A helical minibinder against a ferric uptake regulator

The surface that the binder covers is a patch of helices and loops, rich in arginine and dotted with hydrophobic and small polar side chains. It belongs to a Fur family ferric uptake regulator from Chloroflexota, and the sequence shown may be just one domain of that protein.

Target sequence: MSSNLKQRLNRRGIRPTIQRIKVLEYLFHSQTHPTVDEIFTDLSQEIPTISKATIYNTLHRFIDAGIVRKIPSDTDAQHYEIVIKDHGHFKCLACGKIFDFAIDYDHLEVDGLEGFIIEKKDVCYSGICPGCQLNSLQN

Starting binder sequence: GDEEEEEEREKDRKLLKIIKEILKDGEVLELLEADLDEQEKYINRVAKVLKKMGFKPKNEDELYNFLEEYIDTVWIKAQRRKRRKRR

All structures here are computed, and every effect comes from comparing modelled interfaces rather than from measurement. Each round makes substitutions in the parent sequence, meaning the best design so far, and is judged against it.

The starting binder engages mostly through its fourth helix. There E68 forms a salt bridge and a backbone hydrogen bond with target R15, while I71 packs against the same arginine. Binder D72 pairs with target R15, R20 and R61, binder W75 lies over target N10 and G13 to P16, and binder D61 hydrogen bonds to target S51. From the third helix, L36 rests on target T17 and I18.

The first round combines L36E, E40R and E68D, and the modelled interaction gets much weaker. The variant has no reliable placement on the target, so only the old contacts offer clues. L36E puts a charge where leucine meets target T17 and I18, E40R reverses a charge near target I18 and Q19, and E68D shortens a partner of target R15. Their effects cannot be separated here.

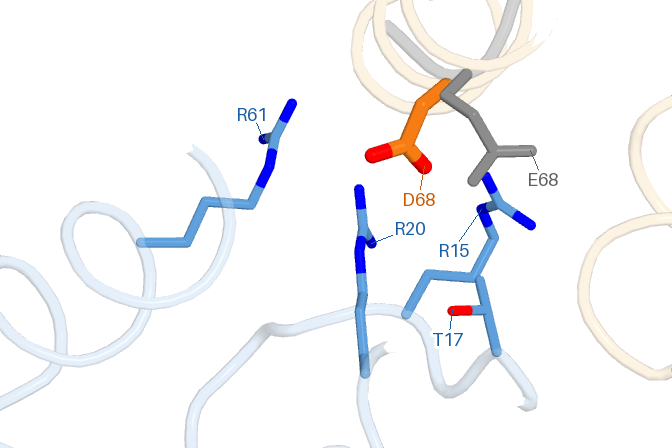
E68D laid onto the parent's pose near target R15, T17, R20 and R61, with the old side chain gray, the new one orange and target residues blue. The close-ups each come from a single predicted structure, whose polar contacts are dashed; the text counts only contacts that most of the models share.

The next round makes E30K and D37E, and the design ranks better. Position 30, in the second helix, has no lasting target contact with either residue. In the third helix, D37 only grazes target I18, whereas E37 packs against it. The extra methylene plausibly supplies the reach, although the charge reversal at 30 may also contribute. Both substitutions enter the parent sequence.

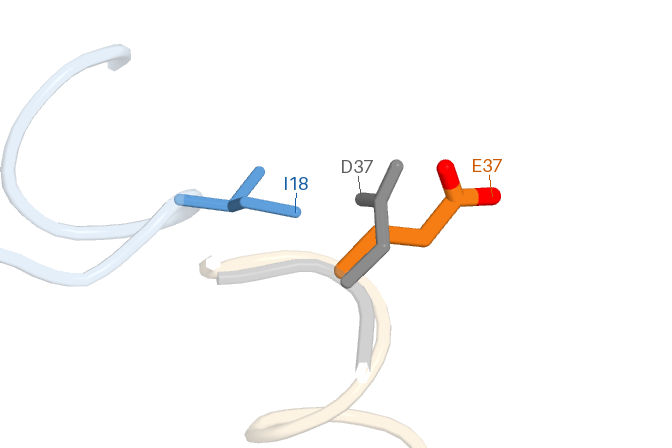
D37E beside target I18.

Together, L32I, E40D and Y64F are predicted to be very harmful. In the parent, E40 hydrogen bonds to target Q19, but the shorter D40 merely brushes target I18. Binder position 32 loses its faint contact with target R15, and position 64 its light touch on target Q19 and T54. A new hydrogen bond from binder Q39 to target R15 does not compensate. The lost reach at 40 is a reasonable suspect, though it is not tested alone.

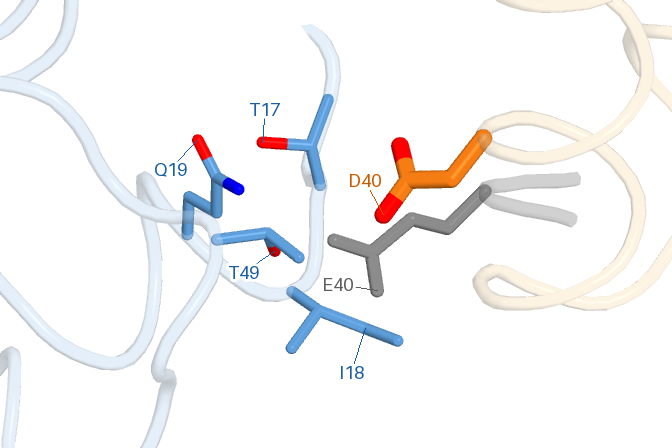
E40D with target T17, I18, Q19 and T49.

With Q39S alone, in the third helix, the design ranks far worse. Q39 makes only marginal contact with target R15 in the parent, yet the serine variant cannot be docked with confidence. So small a contact does not explain the loss. Serine favors helices less than glutamine does and might unsettle the binder's local structure.

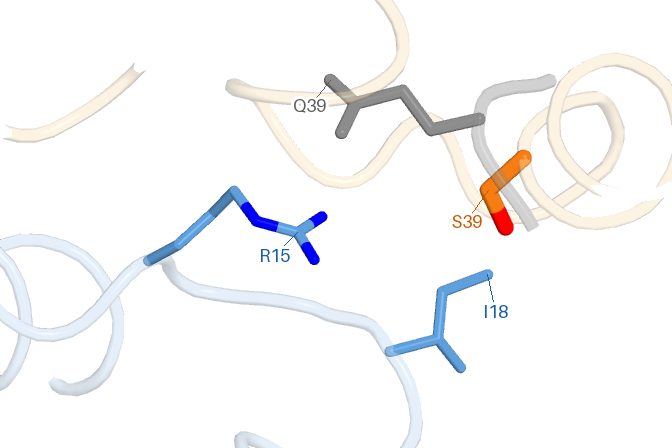
Q39S near target R15 and I18.

L15V, in the binder's first helix, is predicted to be harmless. Neither leucine nor valine is in steady contact with the target, and the smaller, branched side chain seems to be accommodated. With nothing gained, the parent sequence stays as it is.

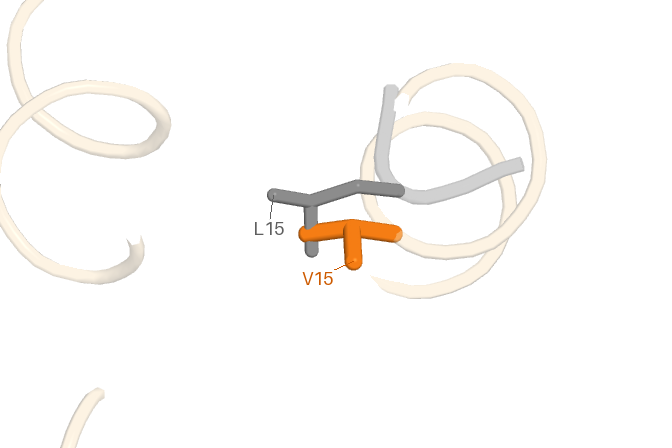
L15V, with no target residue close enough to draw.

Pairing Y64F with E69D in the fourth helix leaves the modelled interaction essentially unchanged. Phenylalanine skims target Q19 and T54 just as tyrosine does, which suggests that the hydroxyl is dispensable and shifts suspicion for the earlier loss toward L32I or E40D. D69 turns a slight contact with target R61 into a salt bridge, without a net benefit. Neither substitution is kept.

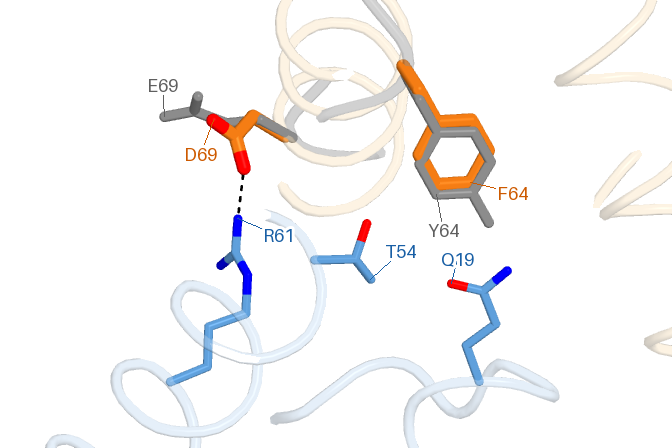
Y64F and E69D with target Q19, T54 and R61.

After A78Q, the design ranks about the same. This position lies further along the fourth helix, and neither the small alanine nor the longer, polar glutamine engages the target. The parent keeps its alanine.

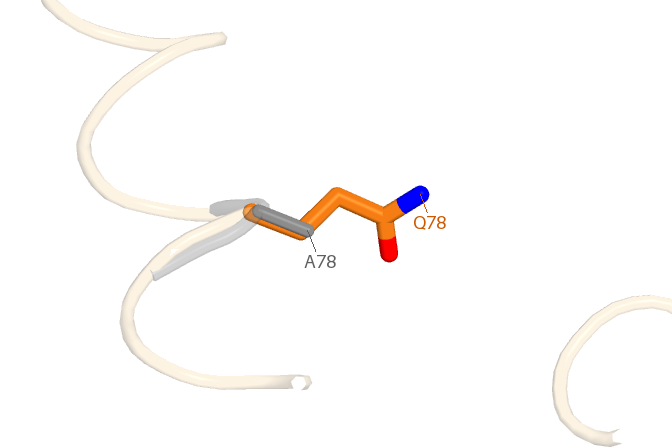
A78Q, with no target residue near enough to show.

Y70R makes the modelled interaction stronger. Although it sits in the fourth helix among binder residues that grip the target, position 70 has no consistent target contact before or after. The contacts give no reason for the gain, which may be an indirect effect on the binder's own fold. R70 is carried forward.

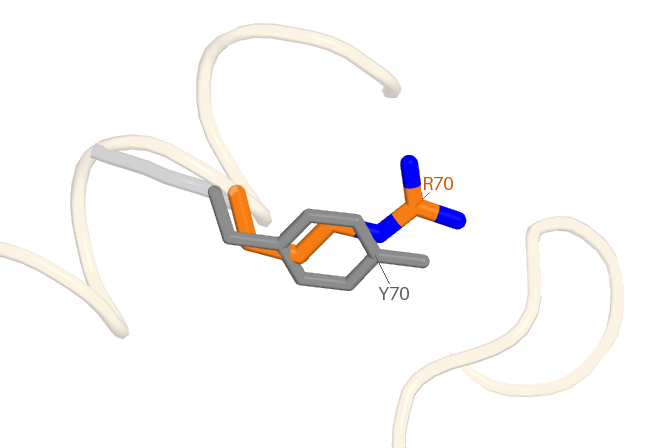
Y70R, with no target residue within drawing range.

A round with E40R, N65H and E68W ranks far worse, and no dependable complex emerges. In the parent, N65 hydrogen bonds to target N57, E68 forms a salt bridge with target R15, and E40 lies lightly against target I18 and Q19. Tryptophan replaces a flexible acid with a bulky ring, histidine alters the hydrogen bonding geometry, and arginine brings positive charge toward an already basic surface. Any of these could be responsible.

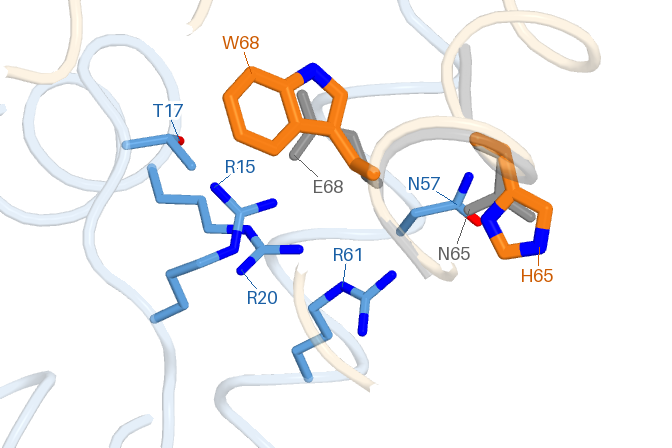
N65H and E68W laid onto the parent's pose, with target R15, T17, R20, N57 and R61.

The combination of L36W, I71T and D72Q also greatly weakens the modelled interaction, leaving the binder's position uncertain. Tryptophan may be too large for the leucine's place on target T17 and I18. Threonine offers less hydrocarbon than I71 to pack against target R15, and glutamine lacks the charge with which D72 pairs with target R15, R20 and R61. The blame cannot be assigned to one substitution.

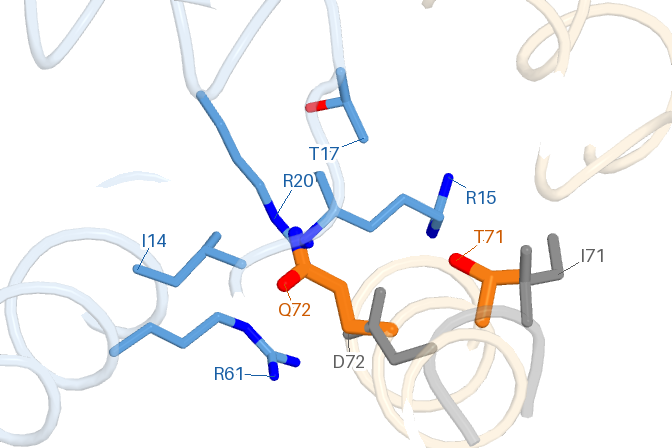
D72Q and I71T superimposed on the parent's pose, with target I14, R15, T17, R20 and R61.

Q39E with D61L is predicted to be strongly harmful, and the variant finds no well-defined binding position. Binder D61 hydrogen bonds to target S51 and packs against A53, and a leucine side chain cannot make that hydrogen bond. Glutamate at 39 might seem a good match for the nearby target R15, but this position has already proved sensitive to serine. Either substitution may account for the loss.

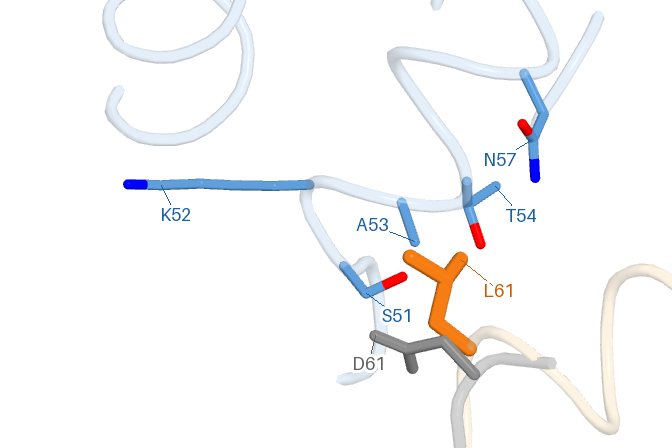
D61L placed in the parent's pose beside target S51, K52, A53, T54 and N57.

When E68D is made on its own, the ranking hardly moves. Aspartate keeps the salt bridge with target R15, perhaps because the long arginine side chain can adjust to a shorter partner. This points to L36E or E40R as the likelier trouble in the first round, although the parent has changed since then. The substitution is not retained.

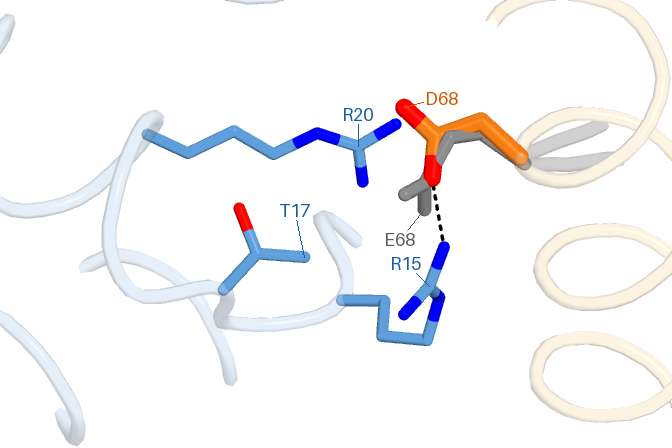
E68D with target R15, T17 and R20.

With D61L, I71V and D72A, the modelled interaction becomes far weaker and no trustworthy pose is found. The variant removes the group that hydrogen bonds to target S51, trims the side chain that packs on target R15, and deletes the carboxylate shared by target R15, R20 and R61. Both rounds that take the charge from binder D72 end badly, which fits an anchoring role, but both also change I71.

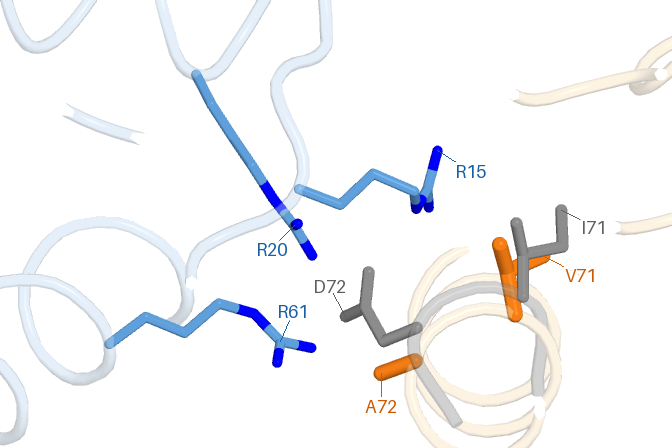
D72A and I71V overlaid on the parent's pose, with target R15, R20 and R61.

L32E and E37T together rank far worse, again without a settled placement on the target. Binder L32 has only a glancing contact with target R15, so a charge here may do more to disturb packing within the binder. Threonine at 37 is short and branched, and probably cannot lie against target I18 as glutamate does. Both explanations remain tentative.

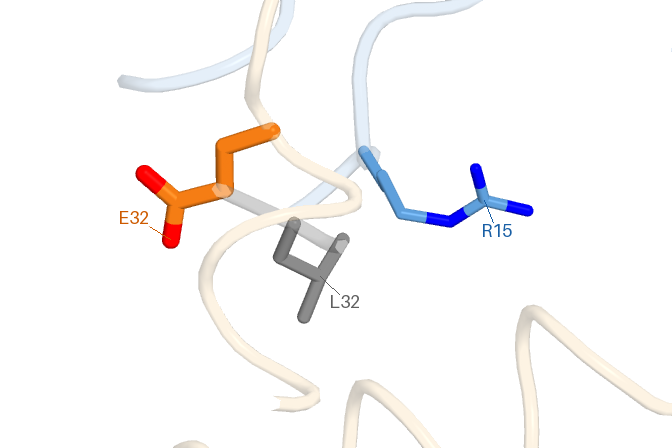
L32E laid onto the parent's pose near target R15.

R13E, N65I and E68Q are jointly predicted to be helpful. Binder position 13, in the first helix, stays away from the target. I65 gives up asparagine's hydrogen bond to target N57 and instead packs against A53, T54 and N57, whose methyl and methylene groups suit a nonpolar partner. Q68 replaces the salt bridge to target R15 with hydrogen bonding, including a backbone bond.

Neighboring contacts shift as well. Binder L36 gains packing on target P16, and Y64 on target Q19. Binder D61 now packs on target S51 instead of hydrogen bonding to it and leaves A53, while W75 leaves target N10. The broader packing at 65 is an attractive explanation, but the gain belongs to the whole set, which joins the parent sequence.

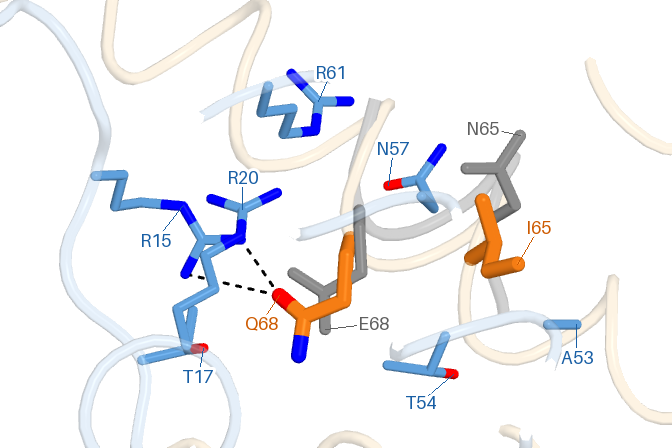
E68Q and N65I with target R15, T17, R20, A53, T54, N57 and R61.

A round of E7K, Q68E and I71L ranks worse. Binder position 7 is out of contact throughout. E68 restores the salt bridge to target R15 and keeps the backbone hydrogen bond, and L71 still packs on that arginine. Binder L36 regains target T17 and D61 recovers its earlier contacts with S51 and A53, but Y64 loses its packing on target Q19 and T54, and I65 on T54. The binder seems to shift slightly, and an extra charge pair evidently does not guarantee a gain. The parent sequence is retained.

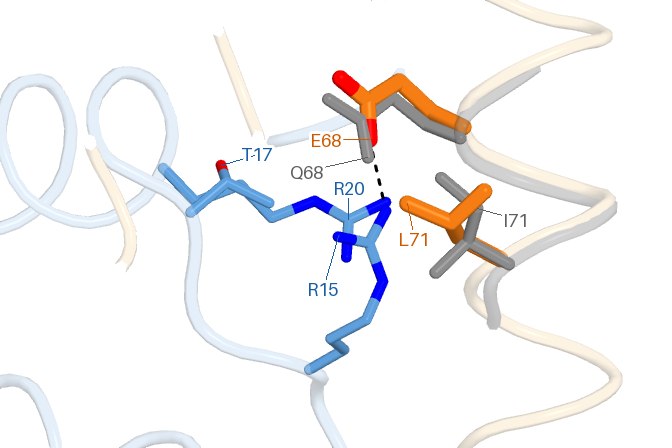
Q68E and I71L with target R15, T17 and R20.

The best design overall carries R13E, E30K, D37E, N65I, E68Q and Y70R. It ranks far better than the starting binder, and its interface is predicted with confidence.

Final binder sequence: GDEEEEEEREKDEKLLKIIKEILKDGEVLKLLEADLEEQEKYINRVAKVLKKMGFKPKNEDELYIFLQERIDTVWIKAQRRKRRKRR

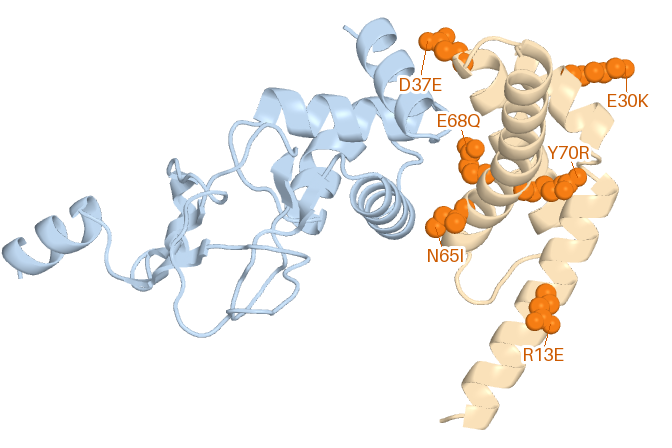
The whole final complex, with the target pale blue, the binder pale orange and side chains that differ from the start shown as orange spheres.

The predictions favor a binder that surrounds target R15 with complementary groups: an acid at binder position 72 that also reaches target R20 and R61, isoleucine at 71, and tryptophan at 75 lying over target G13 to R15. Position 68 suits a hydrogen bonding side chain and need not be charged, while either acid at 69 can pair with target R61. Around this center, the favored design places leucine at 36 against target K6, P16 and I18, glutamate at 40 to reach Q19, an aromatic ring at 64 on Q19 and T54, isoleucine at 65 on A53, T54 and N57, and aspartate at 61 beside S51.

The predictions also favor keeping binder Q39 and R70, for reasons their contacts do not reveal, and serine at 39 is the clearest single thing to avoid. With less certainty, because these substitutions come in groups, they argue against removing the acids at 61 and 72, shortening or reversing the one at 40, shrinking I71, putting charge or bulk at 36, placing a large ring at 68, or replacing L32 and E37.